Designing a nanobody against a Lactobacillaceae cysteine desulfurase

The target is a protein annotated as a cysteine desulfurase from Lactobacillaceae, possibly just one domain of it.

Target sequence: MAFEKAVKLLGDTDTYTISSDIKSYALRDLGFTISKRGTYSYEAPLDQKSPFTPAARLKITVSPELDGFKMNTVNQSGTMSVNIFSHDRTAEFTEQLNFILANLIARDVLVKN

Starting nanobody (VHH): EVQLVESGGGLVQPGGSLTLSCAASGFTFNIGPVAWYRQAPGKKRELVAGIIPFNYLTYMDSVKGRFTISRDNAKNSVYLQMNSLRAEDTAVYYCATEYTEDGYATVGSGGDTLWGQGTLVTVSS

The predicted pose of the binder on its target:
Amino acid sequence: MAFEKAVKLLGDTDTYTISSDIKSYALRDLGFTISKRGTYSYEAPLDQKSPFTPAARLKITVSPELDGFKMNTVNQSGTMSVNIFSHDRTAEFTEQLNFILANLIARDVLVKN
Amino acid sequence: EVQLVESGGGLVQPGGSLTLSCAASGFTFNIGPVAWYRQAPGKKRELVAGIIPFNYLTYMDSVKGRFTISRDNAKNSVYLQMNSLRAEDTAVYYCATEYTEDGYATVGSGGDTLWGQGTLVTVSS
């Protein structure tokens, strides 16, 4: 997928937009790692009961220019998108997703539309 | 060399307390998942307590209120404070984190789980 200004996760009703106030120091404080090309990457389990073998994971990447991002909920291996909103365990996965996204919003990384 | 080293295990009476430590060497902890597991003889290794992104803490039900997990990034260490110990807490305790060959522990990246060698906790009269 290409970097976009706004993203809606598979099966979600909400859209998230990259904040115009985003700062690289906030991304580093939040635990994003930076690649050799300058891309910021963040991955987290959405499965609190099995954090090292999670049934669903959140992946976020932010462009080096801080003007676009990608965001997806994926399976354990990161190879396939998972619709966590229709999943049998949606209550658990969406609770963890919302916790992570609230922290990103509080640090001016994303805006919820 | 990249490793996790647990310490602080020992023999303690029921109702007693121990603090387990887990120090990382060869890499720096990130905000990625770090956890304590335990394995009693003849049983599967089970999650005891964990820290997942943004310092969300999780505990198995039987230790809730008695055990506290914490992380000190300045010391590159994770701790498990165990209070009100019971005979059923007897086990080898392991710390674990996600690790890649580039020397970073990464959050939920699908990297390998790095395990320590374990520290024995025995709760007995």
């Amino acid at each position: 997928m290409a970097f976009e200004k706004a993203v809606k996760l598979l099966g979600d009703t909400d859209t998230y937009t990259i904040s115009s106030d985003i700062k690289s120091y906030a991304l580093r404080d939040l635990g994003f790692t930076i690649s050799k090309r300058g891309t910021y990457s963040y991955e987290a389990p959405l499965d609190q009961k099995s954090p090292f073998t999670p049934a669903a994971r959140l992946k976020i990447t932010v462009s080096p220019e801080l003007d676009g991002f990608k965001m997806n909920t994926v399976n354990q291996s990161g190879t396939m998108s998972v619709n966590i909103f229709s999943h049998d365990r949606t209550a658990e996965f969406t609770e963890q997703l919302n916790f992570i996204l609230a922290n990103l919003i509080a640090r001016d990384v994303l805006v919820k539309n | 060399e990249v490793q996790l080293v647990e310490s602080g295990g020992g023999l303690v009476q029921p109702g007693g307390s121990l603090t387990l430590s887990c120090a990382a060497s060869g890499f720096t902890f990130n905000i990625g998942p770090v956890a304590w597991y335990r394995q009693a003889p003849g049983k599967k290794r089970e999650l005891v307590a964990g820290i997942i992104p943004f310092n969300y803490l999780t505990y198995m039900d039987s230790v809730k209120g008695r055990f506290t997990i914490s992380r000190d990034n300045a010391k590159n260490s994770v701790y498990l404070q165990m209070n009100s110990l019971r005979a059923e807490d007897t086990a080898v305790y392991y710390c674990a984190t996600e690790y890649t060959e580039d020397g970073y522990a990464t959050v939920g990246s699908g990297g390998d789980t790095l395990w320590g060698q374990g520290t024995l906790v025995t709760v007995s009269s």

The target site combines a loop carrying Gln48, Lys49, Pro51 and Phe52, a strand running from Tyr42 to Pro45, and a helical surface including Leu30, Gln96, Phe99 and Ile100. Numbering is sequential along each chain and follows no antibody scheme.

All structures and binding outcomes here are computed, with no affinity measurements behind them. Each trial mutates the template, meaning the best binder so far, and its mutations are carried forward only where stated.

1. What does T58I/G108E do? Prediction: The pair is tolerated, leaving modelled binding about the same. In CDR2, Ile58 rests against target Gln48 and Pro51, where threonine only grazed Gln48. In CDR3, Glu108 loses the glycine's backbone hydrogen bond to target Arg57 and finds no lasting partner. Gains and losses may cancel.

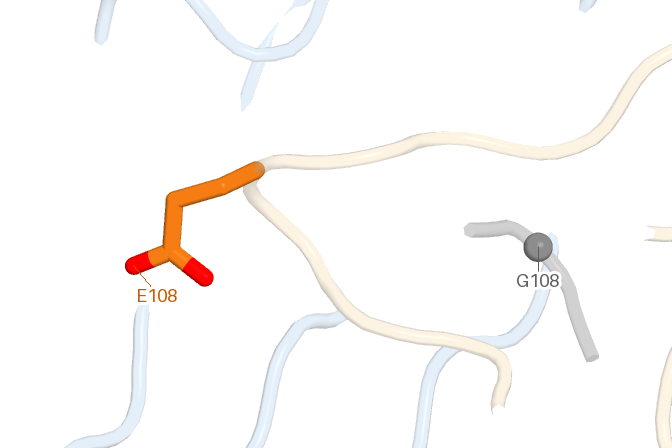
G108E with the old binder overlaid on the new pose, the old residue gray and the new orange; target residues, blue in close-ups, are too distant to appear. Only one of the repeated predictions is pictured each time, with dashes for its possible hydrogen bonds; the text follows the consensus of the predictions, so the two can differ.

2. How does G108L/S109G fare? Prediction: It is a poorer predicted binder. In the template, Gly108 bonds through its backbone to target Arg57, while Ser109 brushes target Glu43 and Arg57. The variant cannot be placed reliably; shifting the flexible glycine may disturb the shape of CDR3.

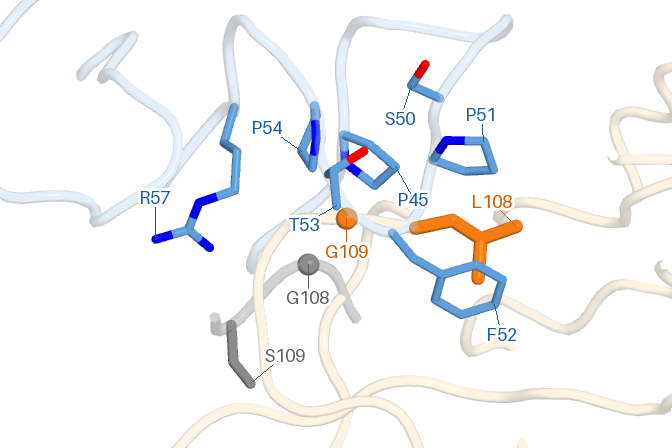
G108L/S109G overlaid on the template's pose, near target Pro51, Phe52 and Arg57.

3. What follows from N30Q/V34F in CDR1? Prediction: These mutations are expected to reduce affinity. Binder Asn30 has no consistent target partner and Val34 only skims target Phe52, so direct contacts explain little. The variant's placement is uncertain, and the bulky phenylalanine might disrupt the nanobody's own packing.

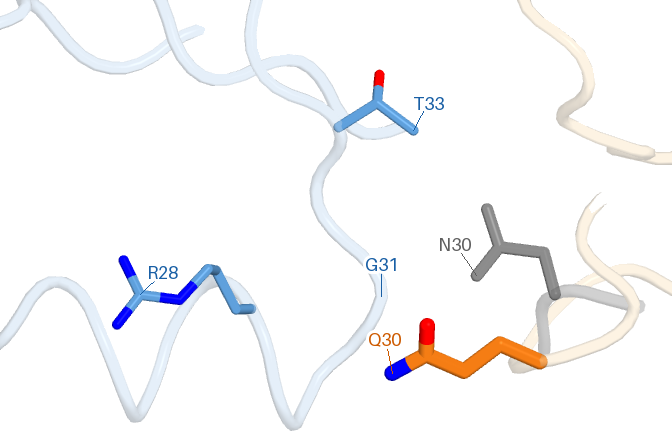
N30Q overlaid on the template's pose, near target Arg28, Gly31 and Thr33.

4. What about P53I/S109W? Prediction: The modelled interface deteriorates. Binder Pro53 lies against target Ala44 and Pro45, while Ser109 is peripheral. No dependable binding geometry emerges with the larger residues, and either could be responsible.

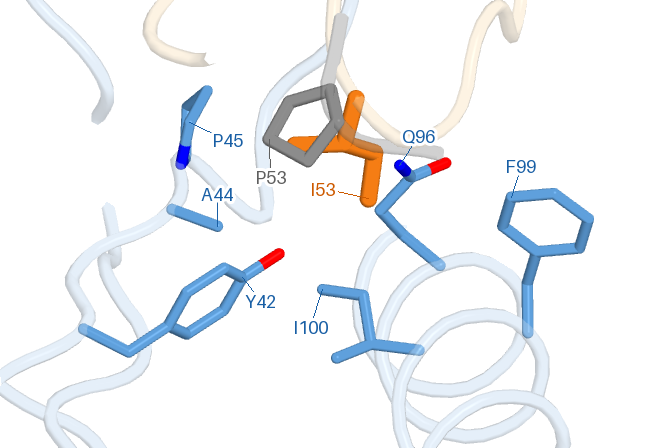
P53I among target Ala44, Pro45, Phe99 and Ile100.

5. Does F54V/V107M change anything? Prediction: Expected affinity is little changed. Binder Phe54 nestles among target Leu30, Tyr42, Phe99, Ile100 and Asn103, whereas valine keeps only Leu30. Met107 loosens the contact Val107 had with target Glu43 and Ala44. These losses do not explain the neutral result, though a smaller hydrophobic residue may suffice at 54.

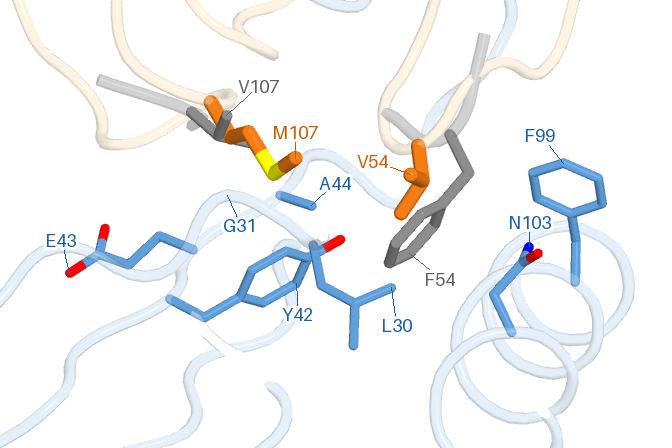
F54V/V107M with target Leu30, Tyr42, Glu43, Ala44 and Phe99.

6. What happens with F54R/S109R? Prediction: The pair is predicted to weaken binding. It puts charge where binder Phe54 meets a largely nonpolar pocket, and another positive charge near target Arg57. Either could be unfavorable, but the modelled complex is too uncertain to tell.

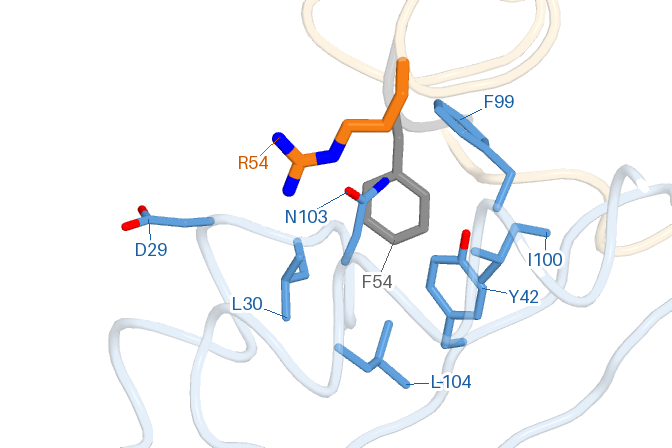
F54R with target Leu30, Tyr42, Phe99 and Ile100.

7. How does I52S/S109D compare with the template? Prediction: It is predicted to be damaging. Binder Ile52 leans on target Gln48 and Pro51, and the variant has no well-defined placement. Serine offers less packing surface, and Asp109 might repel target Glu43; their effects cannot be separated.

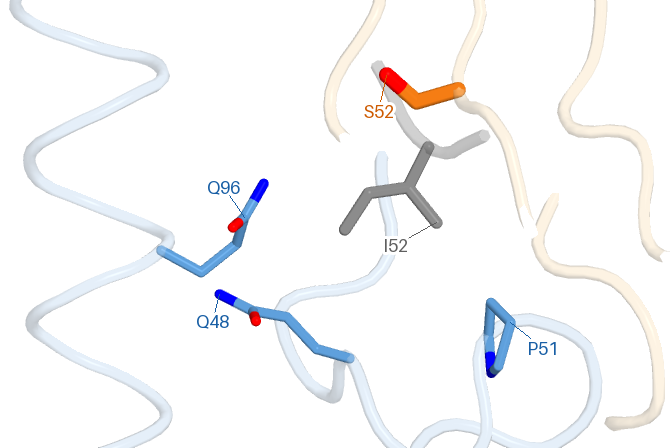
I52S overlaid on the template's pose, near target Gln48, Pro51 and Gln96.

8. What is the effect of P33W? Prediction: Lower affinity is expected. Pro33 in CDR1 sits against target Phe52, and with tryptophan there the complex is no longer modelled convincingly. The large, rigid indole may not fit beside this target loop.

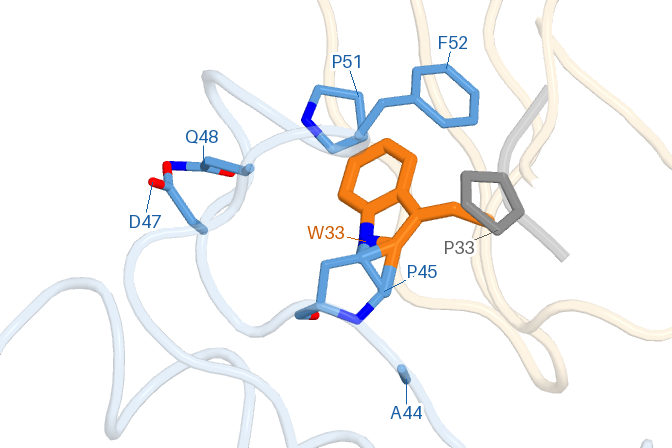
P33W beside target Pro45, Gln48, Pro51 and Phe52.

9. What does S109M do alone? Prediction: It is predicted to be tolerated, with no clear gain. Where serine made only glancing contact, Met109 lies against target Ser41 and Glu43 and forms a backbone hydrogen bond to the latter. Extra contact on this polar edge may be worth little.

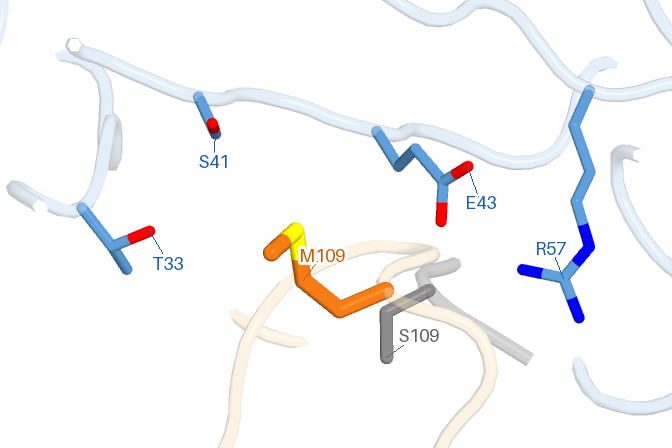
S109M with target Ser41, Glu43 and Arg57.

10. How does Y56H turn out? Prediction: The variant is a poorer predicted binder. Tyr56 in CDR2 hydrogen-bonds to target Gln48 and touches both it and target Phe99. The shorter, more polar histidine may fail to span them, although its own contacts cannot be assigned reliably.

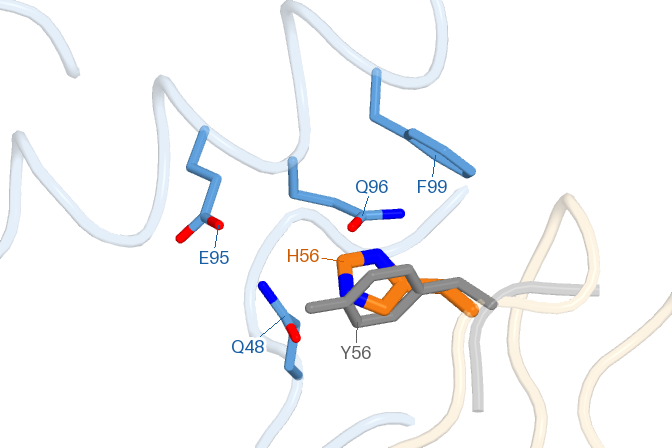
Y56H with target Gln48, Glu95, Gln96 and Phe99.

11. What comes of the charge reversal E98R? Prediction: The modelled interface improves, and this variant becomes the template. Arg98 in CDR3 lies against target Phe52, as glutamate did, but its flat, cationic end may suit an aromatic ring better. Elsewhere, binder Ile52 reaches target Pro45, and target Gln96 gains packing from binder Tyr56 and a hydrogen bond with the binder's Pro53 backbone. Binder Gly108 gives up its bond to target Arg57.

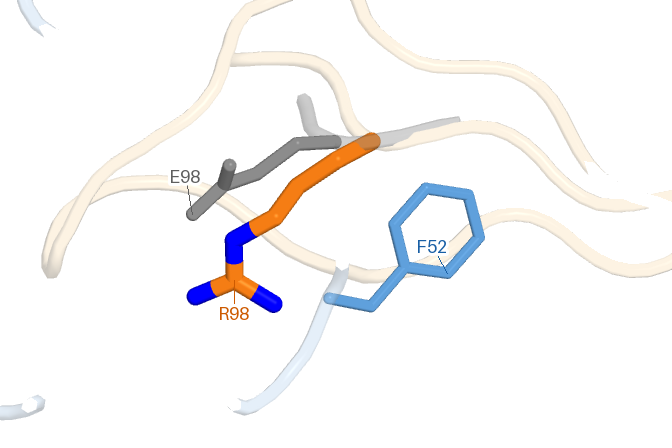
E98R beside target Phe52.

12. Does A96S matter? Prediction: It is predicted to weaken binding. Binder Ser96 still meets target Phe52, as alanine did, but binder Thr113 loses that ring and Ile52 loses target Gln48. A hydroxyl may be unwelcome in the close packing around the ring.

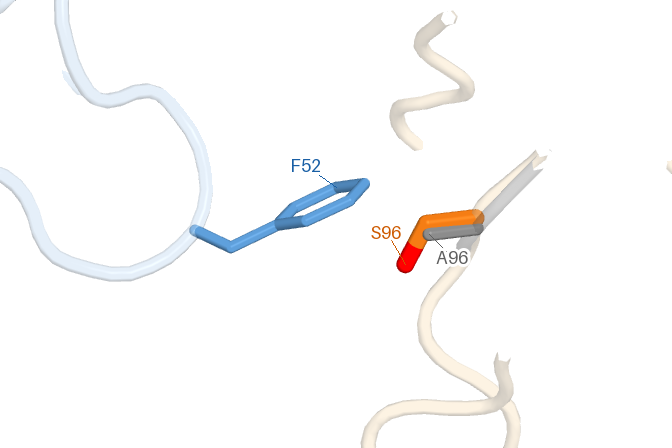
A96S beside target Phe52.

13. And A96S/R98H together? Prediction: The modelled interface deteriorates. Both binder positions flank target Phe52 in the template, and the variant has no trustworthy placement. A96S alone retained one, hinting that histidine substitutes poorly for the longer, reliably charged arginine.

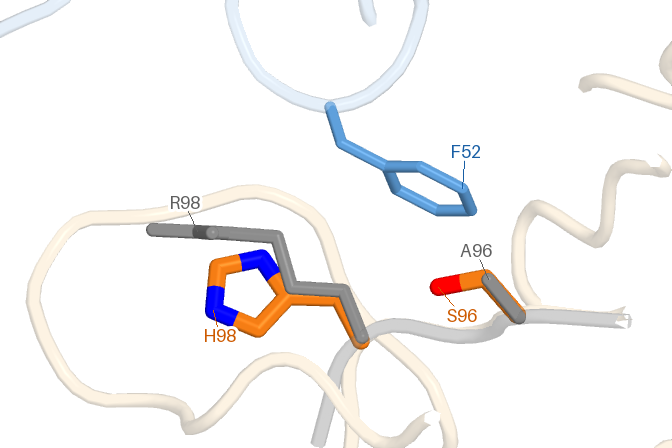
A96S/R98H around target Phe52.

14. What results from Y56R? Prediction: It is expected to reduce affinity. Arg56 forms a salt bridge with target Glu95, hydrogen-bonds to target Gln96 and still touches Phe99. However, tyrosine's packing and hydrogen bond with target Gln48 disappear, and the new polar links apparently fail to compensate.

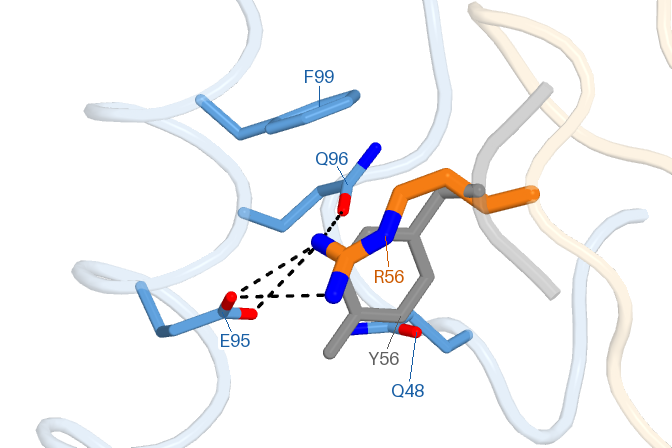
Y56R with target Gln48, Glu95, Gln96 and Phe99.

15. How does the binder respond to F54S? Prediction: It becomes a far poorer predicted binder. Small, polar serine probably cannot cover target Leu30, Tyr42, Phe99 and Ile100 as phenylalanine does, and no convincing complex emerges. Since the valine variant was tolerated on an earlier template, hydrophobicity may matter more here than aromaticity.

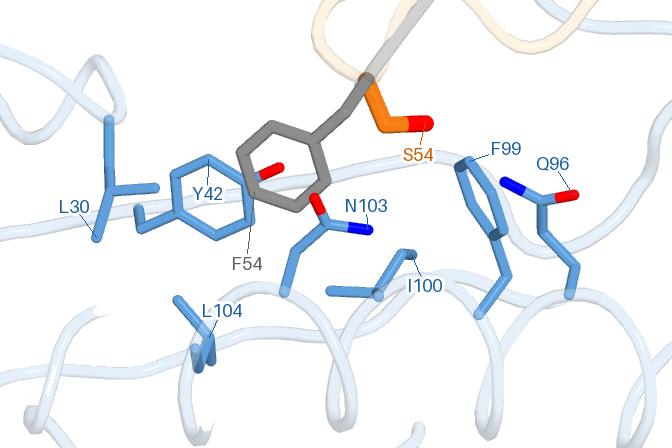
F54S overlaid on the template's pose, among target Leu30, Tyr42, Phe99 and Ile100.

16. What does F54N/Y56A bring? Prediction: The pair is predicted to be severely damaging. It removes both CDR2 rings that meet target Phe99, leaving the binding geometry unresolved. Asparagine is probably too polar for the pocket and alanine too short to reach target Gln48, though their shares of the loss are unknown.

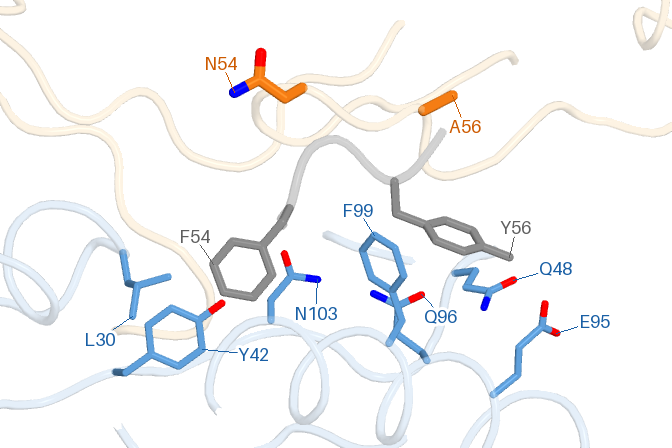
F54N/Y56A overlaid on the template's pose, near target Leu30, Tyr42, Gln48 and Phe99.

17. What does the isomer swap I52L do? Prediction: It is predicted to be advantageous and joins the template. Leu52 keeps target Gln48 and Pro51 but drops isoleucine's contacts with target Pro45 and Gln96. Hydrogen bonds from binder Pro53 to target Gln96 and from binder Thr58 to target Gln48 also vanish. The contacts do not explain the gain; leucine's branching may simply fit more comfortably.

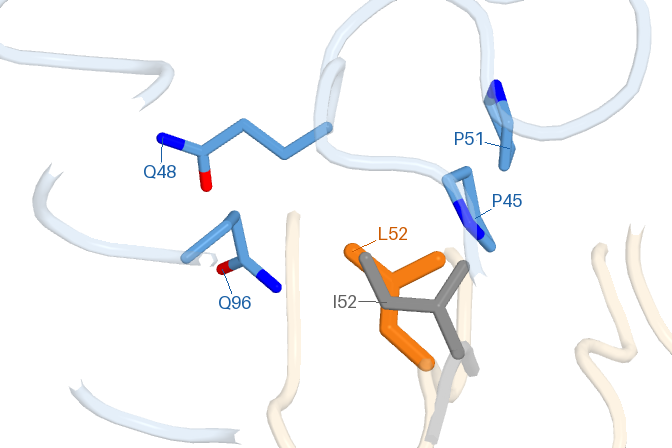
I52L with target Pro45, Gln48, Pro51 and Gln96.

18. What if two prolines change, in P33I/P53A? Prediction: The pair is expected to enhance affinity, and both mutations are kept. Ile33 retains target Phe52 and adds target Pro45 and Pro51. Ala53 meets target Ile100 where proline met Pro45, and binder Val107 gains target Tyr42. Broader nonpolar packing or a freer backbone could help, but neither mutation can be credited alone.

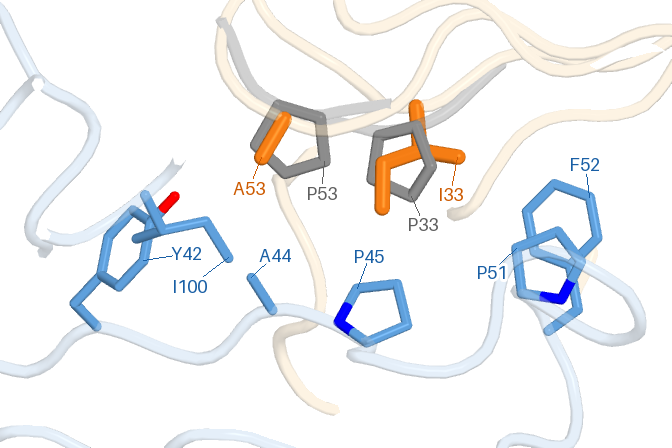
P33I/P53A with target Pro45, Pro51, Phe52 and Ile100.

19. How does S109P/T113V fare in CDR3? Prediction: It is predicted to strengthen binding and is carried forward. Pro109 settles against target Glu43 and Arg57, where serine just brushed Glu43. Val113 keeps threonine's contact with target Phe52, while binder Val107 loses target Tyr42. Proline may steady the loop, and exchanging a hydroxyl for a methyl may suit the ring, but neither is tested separately.

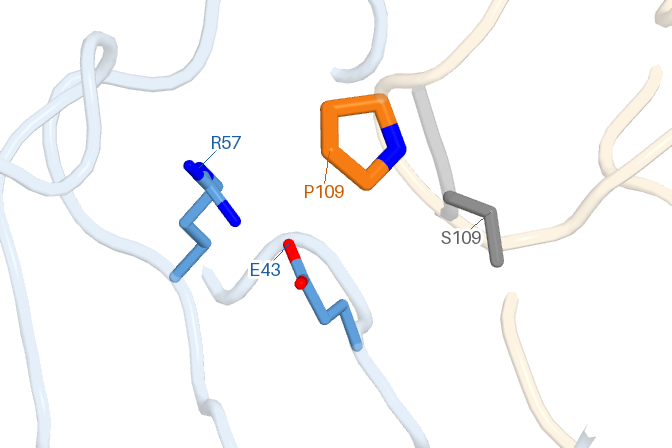
S109P beside target Glu43 and Arg57.

The best design overall carries P33I/I52L/P53A/E98R/S109P/T113V. It is a far better predicted binder than the starting nanobody, and its interface is modelled with confidence.

Final sequence: EVQLVESGGGLVQPGGSLTLSCAASGFTFNIGIVAWYRQAPGKKRELVAGILAFNYLTYMDSVKGRFTISRDNAKNSVYLQMNSLRAEDTAVYYCATRYTEDGYATVGPGGDVLWGQGTLVTVSS

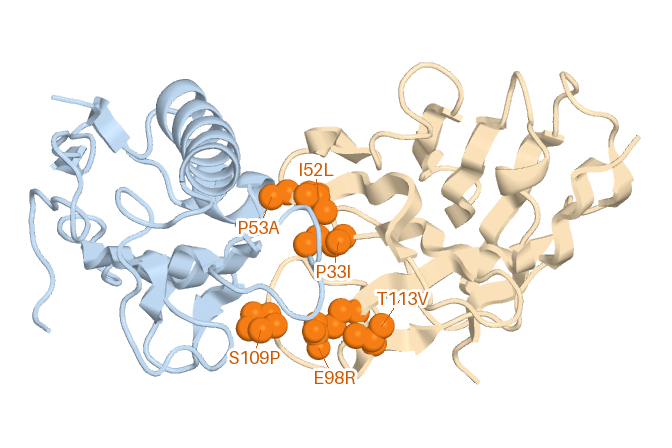
The final complex, with the target pale blue, the binder pale orange and side chains that differ from the start as orange spheres.

What does this target want from a binder? The predictions favor a mostly nonpolar enclosure for target Phe52, built from binder Ile33, Ala35, Tyr37, Ala96 and Val113. Binder Arg98 completes it, lying against that residue and, in the final model, hydrogen-bonding to its backbone.

In CDR2, they favor a hydrophobic residue at 54 facing target Leu30, Tyr42, Phe99 and Ile100, tyrosine at 56 spanning target Gln48 and Phe99, and leucine at 52 against target Gln48 and Pro51. Binder Ala53 and Pro109 also fit, although, like Ile33 and Val113, they are supported only as members of pairs.

The predictions argue against polar residues at binder position 54, histidine or arginine at 56, serine at 96 and tryptophan at 33. They favor a well-fitting side chain over contacts added for their own sake, since even a new salt bridge can accompany weaker predicted binding.